# Fitting a nanobody to a cyanobacterial DUF2087 protein

The target, a DUF2087 domain-containing protein from Cyanophyceae: MIGRDQVKKMLSRLLNGGLLNRLPKKFSDTELLMASAASSFSAKQQYSEQEVNDHLVNWLRGFTDPTGLDHVTVRRCLIDLKFLLRNPSGSSYWTNEAKISSVLALEARSIHPRDVLSEIQREREARKRVARNDHE

The starting nanobody: EVQLQESGGGLVQAGGSLRLSCAASGSIAGALFLGWYRQAPGKQREVVAVIVGRDRTDYVDSVKGRFTISRDNAKNTVYLQMNSLKPEDTAVYYCNVFLEPPEISPEWGKGTLVTVSS

Folding the sequences together gives this model.
């Protein structure tokens, strides 16, 4: 299982260039990102497919480019990697708490990718102001 | 199907200890995940301690070193030993047992109230 510092480092690397527009190429990065997405759902709650879609649209907002990485791709990846389970008809979805906890330490669940991106952007703006003031 | 009964809560002074029990009506030996959660008034239910697979434990920062999750498969019971209790630990405590499909994981029990007075 992966802790707070390692998750922050992974997200900083993925988001250093701005909005995420595809799933990470490296499987371990995709697995961590999917664990983080799954951890945002409520334990033991059953969701319809539309409720899963709405949750993922909201979760992805602020750190993804929706034209390149959308909620359908993320939902399929969550199912394929077994972070999200469903009944055969697809009428009900729920989280795989065992899978999430096997990948992601409890301390790391508080980290949201949009907050990591916001911090990168704030630090970048602060360095620009200091550099401009030094030249004046 | 499997049902959960939490017990062992009560009123305790800060610094005190309690041991919570979660009795399952069926086997937990093959459970993929066991967890303790708590819900304070006006807040969301949050995880505090887990056992993943056979014996790998994890805790949220606020309880590390004070709480210990354990299991007794022969009694189909999950425990939470809570030491050095603080008023901030006041909540209704619930257990979660996640069984391997196709077994149906039990629903939430009624919980057990822990009140820590200052």
């Amino acid at each position: 299982m992966i802790g707070r510092d390692q998750v922050k480092k992974m997200l900083s690397r993925l988001l250093n260039g701005g909005l995420l527009n595809r799933l990470p190429k490296k499987f371990s990065d995709t697995e961590l990102l999917m664990a983080s997405a799954a951890s945002s759902f409520s334990a033991k709650q059953q969701y319809s497919e539309q409720e899963v879609n709405d949750h993922l649209v909201n979760w992805l907002r602020g750190f993804t480019d929706p034209t390149g990485l959308d909620h359908v791709t993320v939902r399929r990846c969550l199912i394929d990697l077994k972070f999200l389970l469903r009944n055969p008809s697809g009428s009900s979805y729920w989280t795989n708490e065992a899978k999430i906890s096997s990948v992601l330490a409890l301390e790391a669940r508080s980290i949201h990718p949009r907050d990591v991106l916001s911090e990168i952007q704030r630090e970048r703006e602060a360095r620009k102001r200091v550099a401009r003031n030094d030249h004046e | 199907e499997v049902q959960l009964q939490e017990s062992g809560g009560g009123l305790v002074q800060a610094g005190g200890s309690l041991r919570l029990s979660c009795a399952a009506s069926g086997s937990i030996a093959g459970a993929l995940f066991l967890g303790w959660y708590r819900q304070a008034p006006g807040k969301q239910r949050e995880v505090v301690a887990v056992i993943v697979g056979r014996d790998r434990t994890d805790y949220v920062d606020s309880v590390k070193g004070r709480f210990t999750i354990s299991r007794d498969n022969a009694k189909n019971t999950v425990y939470l030993q809570m030491n050095s209790l603080k008023p901030e630990d006041t909540a209704v405590y619930y257990c979660n047992v996640f069984l391997e499909p196709p077994e149906i994981s039990p629903e939430w029990g009624k919980g057990t109230l822990v009140t820590v007075s200052s």

The site is largely helical, taking in target R4 and the stretch from E97 to R109, with a loop at A43 to Q46 and strand residues L85 and W94 nearby. At the start, the nanobody's F33 and V52 lie against the helix around target S101. Its V47, V50, D58 and V60 gather around target L106, while Y37, W108 and the third binding loop, CDR3, meet target A43 and K44.

Numbering runs sequentially along each chain, with no antibody scheme, and residues are the nanobody's unless marked as the target's. Every structure and outcome here is computed, and none has been confirmed by experiment. Each candidate is built from and compared with the baseline, the best design up to that point.

## CDR3 and the target's K44 loop

What does F98Y do? It is predicted to be harmless but no real help, so the baseline stays. Tyrosine rests against target N96 and A98 just as phenylalanine does, and its added hydroxyl finds no hydrogen-bond partner on the target. The backbone of nanobody E107 gains a hydrogen bond to target K44, without a clear benefit.

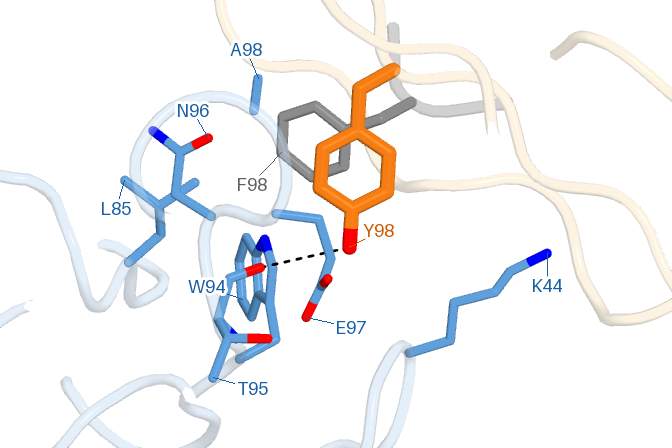
F98Y near target N96 and A98, with the old side chain in gray, the new one in orange and target residues in blue. Only one of the repeated predictions is pictured each time, with dashes for its possible hydrogen bonds; some don't hold up in repeat predictions, and the text doesn't count them.

What about F98G+S105P, both in CDR3? The pair is predicted to improve binding and becomes the baseline. Glycine gives up the ring's contact with target N96 and A98, but proline settles against target K44 and W94, where serine had no steady contact. The backbone of E103 also forms a hydrogen bond with target W94.

Glycine permits more backbone shapes and proline fewer, so together they may redirect the loop toward the tryptophan. Neither can take the credit alone.

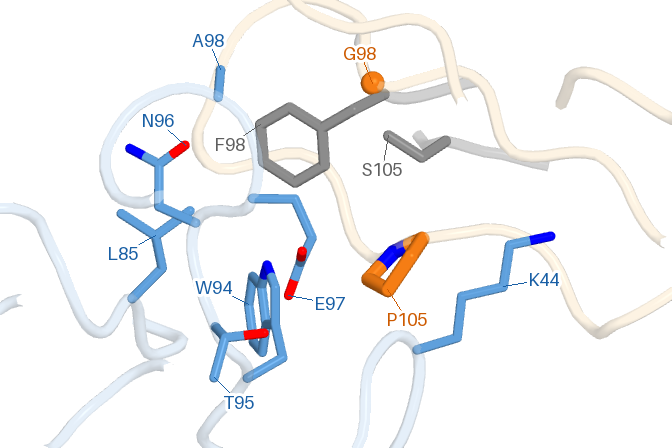
F98G+S105P, shown with target residues including K44, W94, N96 and A98.

How does P102M+P105D fare? The calculation strongly disfavors it, and it is dropped. In the baseline, P102 grazes target L85 and P105 sits against target K44 and W94. With both replaced, the model cannot place the nanobody reliably, so there are no new contacts to read. Losing both prolines may loosen the loop, or aspartate may be a poor neighbor for an aromatic ring.

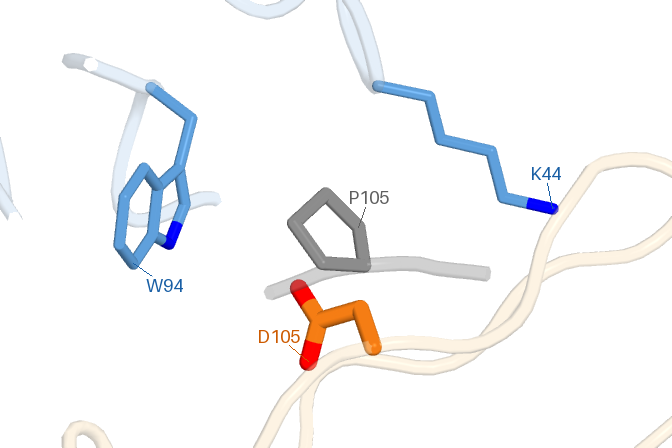
P105D beside target K44 and W94, with the variant laid onto the earlier design's pose.

Is N96Y+I104T any use? By the model, this candidate is less likely to bind, and the baseline stands. Tyrosine at 96 touches target K44, as asparagine does. Isoleucine at 104 lies against target Q46 and W94, whereas the smaller, more polar threonine only brushes the tryptophan.

The E103 backbone bond to target W94 also disappears, and P105 trades target K44 for Q46. A looser fit around the tryptophan is a plausible cause, though the tyrosine may contribute.

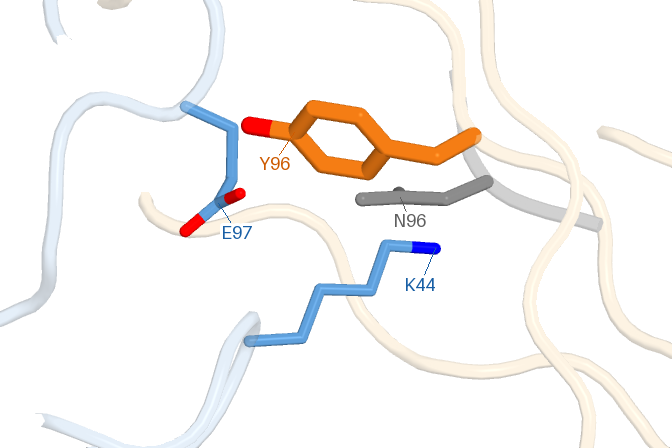
N96Y with target K44 and E97.

What happens with P106M alone? It is predicted to be very harmful and is set aside. Proline at this CDR3 position leans on target K44, while the methionine version yields no dependable complex. Methionine is also nonpolar, but it lacks the ring that restrains proline's backbone, and this version of the loop may need that restraint.

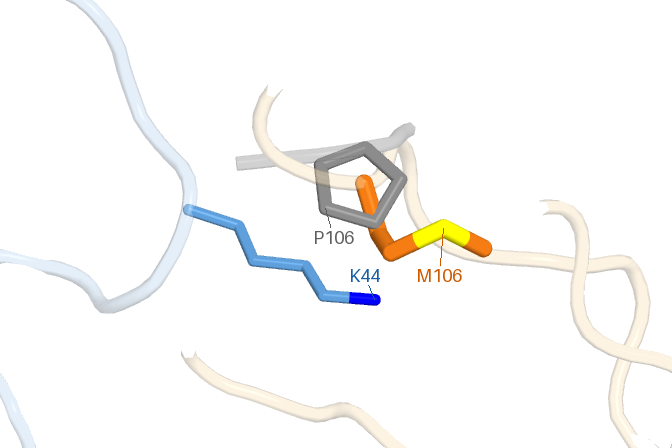
P106M beside target K44, with the variant superimposed on the earlier design's pose.

And P106Y? It too is predicted to impair binding severely, leaving the baseline unchanged. An aromatic ring can in principle lie along a lysine's hydrocarbon stem, but the proline's contact with target K44 gives way to an uncertain placement of the whole nanobody. Crowding and a change in loop shape are both possible.

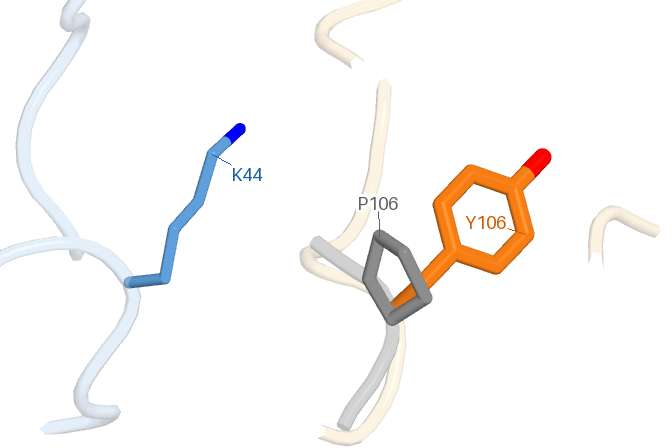
P106Y with target K44.

## CDR2 and CDR3 across the site

How does the target respond to V52L+R56S in CDR2? The candidate is far less likely to bind, by the model, and is not kept. Valine at 52 sits against target S101 and S102, while the longer leucine meets target A98 and S101 instead. Serine at 56 loses the contact that arginine's long side chain makes with target M1.

Further off, F33 leaves target S101, and K64 loses its salt bridge to target E107. These scattered losses suggest that the nanobody sits differently on the helices, though either replacement could be responsible.

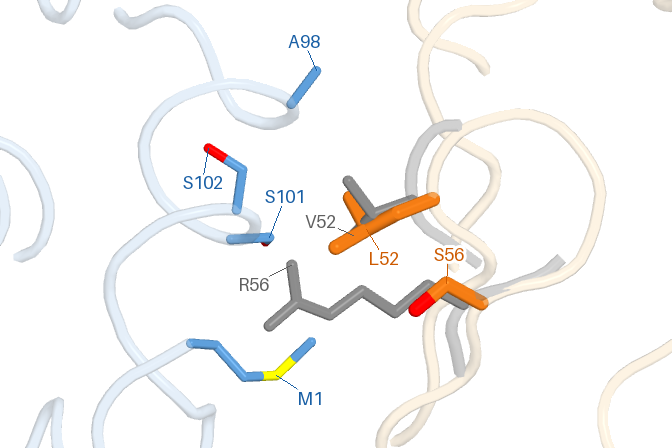
V52L+R56S with target M1, A98, S101 and S102.

Does a small residue, P106A, suit CDR3? It is strongly disfavored by the calculation, so proline stays. The baseline's contact with target K44 again gives way to a complex the model cannot settle. Alanine is unlikely to crowd anything, so bulk alone cannot explain the results at 106. In this baseline, the loop seems to depend on proline's shape.

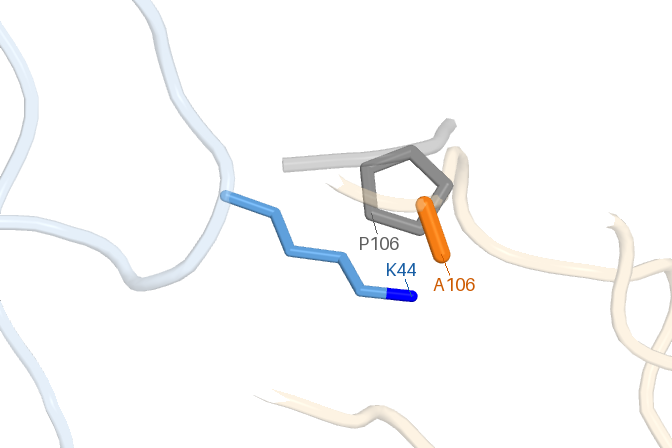
P106A next to target K44, with the variant overlaid on the earlier design's pose.

What comes of E103V+P106M? Together they are predicted to be helpful, and both enter the baseline. Valine keeps the hydrogen bond from position 103 to target W94, which uses the backbone and so does not need glutamate. Methionine only skims target K44, where proline rested more fully, and P105 adds contact with target Q46.

These modest changes do not explain the gain. Still, this candidate differs from P106M alone only by E103V, so valine changes how methionine is tolerated. Removing a charge or adding a branched side chain may alter the loop's preferred shape. E103V is not tested by itself.

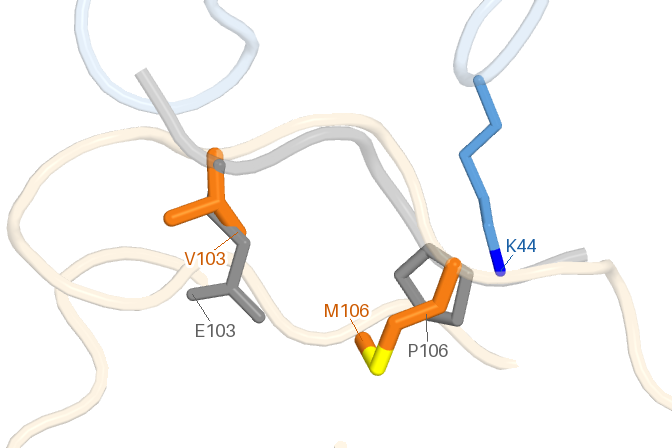
E103V+P106M, with target K44 drawn.

Can CDR2 take D58W? The replacement is predicted to be highly harmful and is discarded. Aspartate touches target M1 and L106 and accepts a hydrogen bond from the backbone of that leucine. With tryptophan, no trustworthy arrangement emerges. Despite the greasy neighbors, this spot probably calls for a compact hydrogen-bond acceptor, which a bulky indole cannot provide.

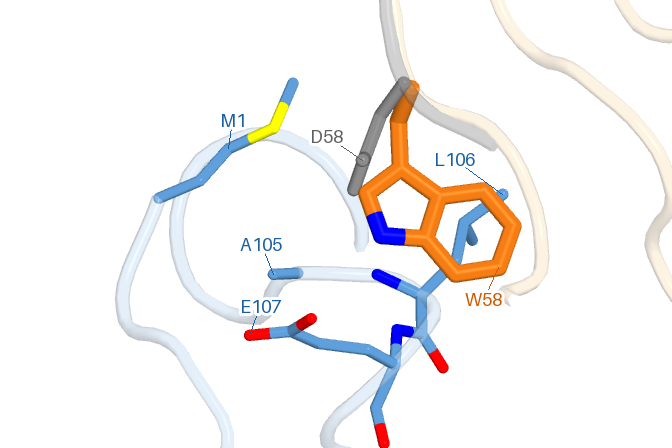
D58W among target M1, A105, L106 and E107, with the variant laid onto the earlier design's pose.

What is the effect of Y59N+P105A? The pair is predicted to impair binding, and the baseline holds. Position 59 in CDR2 makes only glancing contact with target L106, whether tyrosine or asparagine. Alanine at 105 gives up proline's fit against target K44, Q46 and W94 and makes a backbone hydrogen bond to that lysine instead.

M106 moves against target K44, and V103 loses its backbone bond to target W94. The cost could come from this rearrangement or from removing a tyrosine that may support the nanobody's own fold.

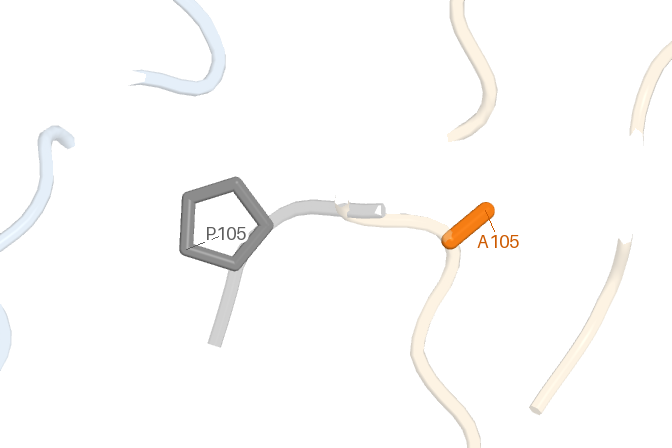
P105A, with the old binder laid onto the new pose and no target residue close enough to be drawn.

Where does P105S, which restores the starting serine, lead? The calculation favors it, and it becomes the baseline. Proline's contacts with target K44, Q46 and W94 are exchanged for a backbone hydrogen bond to the lysine. V103 and I104 let go of target W94, but P101 takes up contact with it, E100 reaches target L85, and M106 closes on target K44.

The loop appears to find a different fit. The new bond cannot be the whole explanation, since the alanine candidate makes it too, although Y59N clouds that comparison. Serine now has G98, V103 and M106 around it, which may be why it behaves differently than at the start.

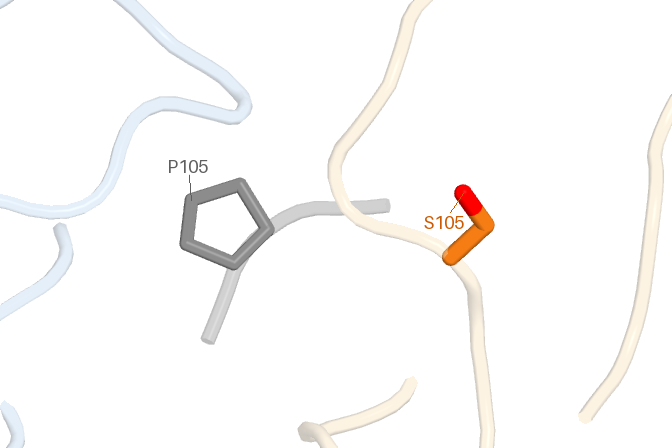
P105S, with the old binder superimposed on the new pose and no target residue near enough to show.

## The helix around target S101 and S102

How does V52Y+I104E, spanning CDR2 and CDR3, turn out? It is much less likely to bind, by the model, and is not carried forward. Tyrosine touches target S101 and S102 as valine does, but F33 comes away from target S101. R56 loses both its contact with target M1 and its hydrogen bond to the backbone of target S102.

Glutamate at 104 makes no steady contact, where isoleucine brushed target K44, and a new backbone bond from nanobody E107 to that lysine does not compensate. The large ring may push its neighbors off the helix, though the added charge could matter too.

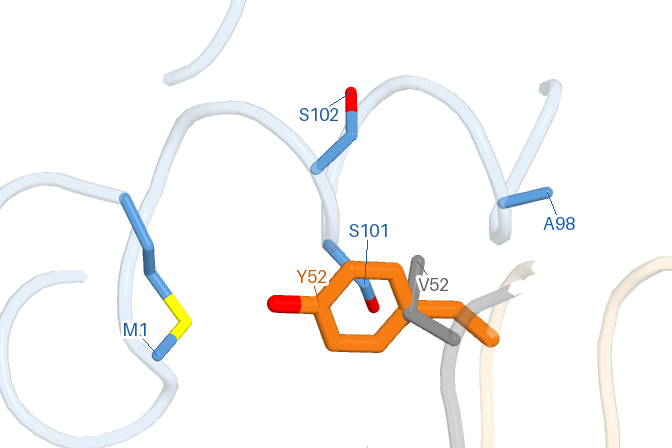
V52Y with target M1, A98, S101 and S102.

What about V52R on its own? It is predicted to impair binding sharply, so valine remains. In place of valine's fit against target S101 and S102, the model offers no reliable binding position. Arginine is long and charged, and like leucine and tyrosine it is larger than valine. Limited room against the helix would fit all these outcomes.

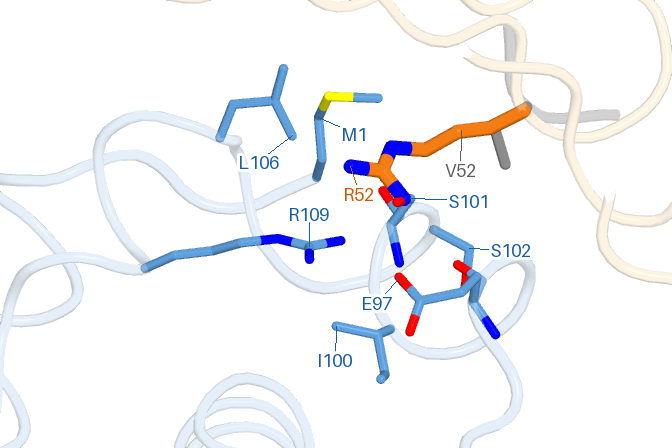
V52R near target S101, S102, L106 and R109, with the variant overlaid on the earlier design's pose.

Do the conservative replacements F33L+S105T make a difference? They are predicted to be very harmful, and the baseline is retained. In CDR1, leucine keeps phenylalanine's contact with target E97 and A98 but not with S101. Threonine at 105 only grazes target K44 and lacks serine's backbone bond.

V52 and R56 also lose hold of target S102, and E100 leaves target L85. The flat ring may cover the helix better, and threonine's branch may disturb the loop, but the two effects cannot be separated.

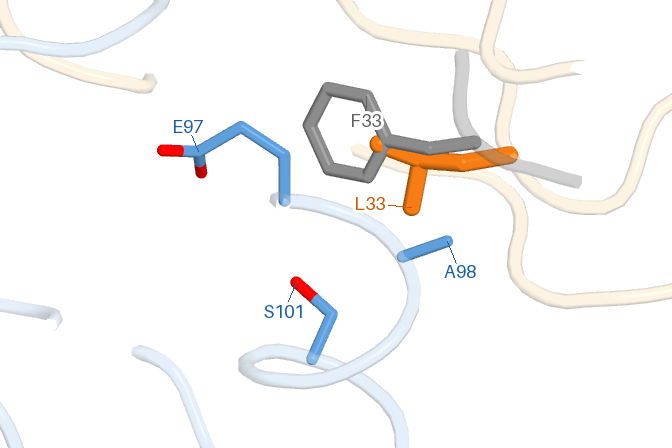
F33L with target E97, A98 and S101.

## The whole interface

The best design overall is the baseline reached with P105S: EVQLQESGGGLVQAGGSLRLSCAASGSIAGALFLGWYRQAPGKQREVVAVIVGRDRTDYVDSVKGRFTISRDNAKNTVYLQMNSLKPEDTAVYYCNVGLEPPVISMEWGKGTLVTVSS

It differs from the start by F98G+E103V+P106M, since position 105 has returned to serine. It is predicted to bind far better, and the model is confident in its interface.

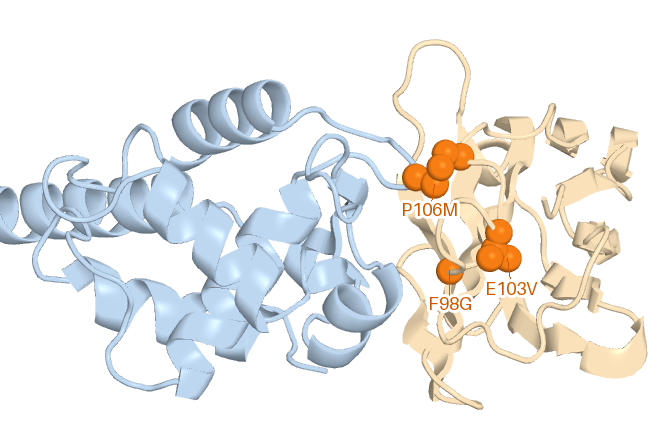
The final complex, with the target in pale blue, the nanobody in pale orange and side chains that differ from the start as orange spheres.

On the helical side, the predictions favor keeping aromatic F33 over target E97, A98 and S101, and compact V52 against target S101 and S102. Long R56 and short, acidic D58 both touch target M1 and bond to the backbone of target S102 and L106, respectively. The valines at 47, 50 and 60 surround target L106, and D61 pairs with target R4, though these are never varied.

On the other side, Y37 and W108 rest on target A43, while N96 and W108 meet target K44. The favored CDR3 combines G98 and V103, neither in steady contact, with a small serine at 105 whose backbone bonds to target K44. Flexible, nonpolar M106 spreads across target K44, Q45, Q46 and W94, while E100 and P101 cover target L85 and W94.

The predictions argue against larger side chains at 52, a bulky ring at 58, and replacing P106 alone while E103 remains. Less certainly, because the evidence comes from paired replacements, they discourage shrinking F33 or R56, making 104 polar, or putting aspartate or threonine at 105. They favor choosing CDR3 residues together, since a side chain disfavored in one version of the loop can suit another.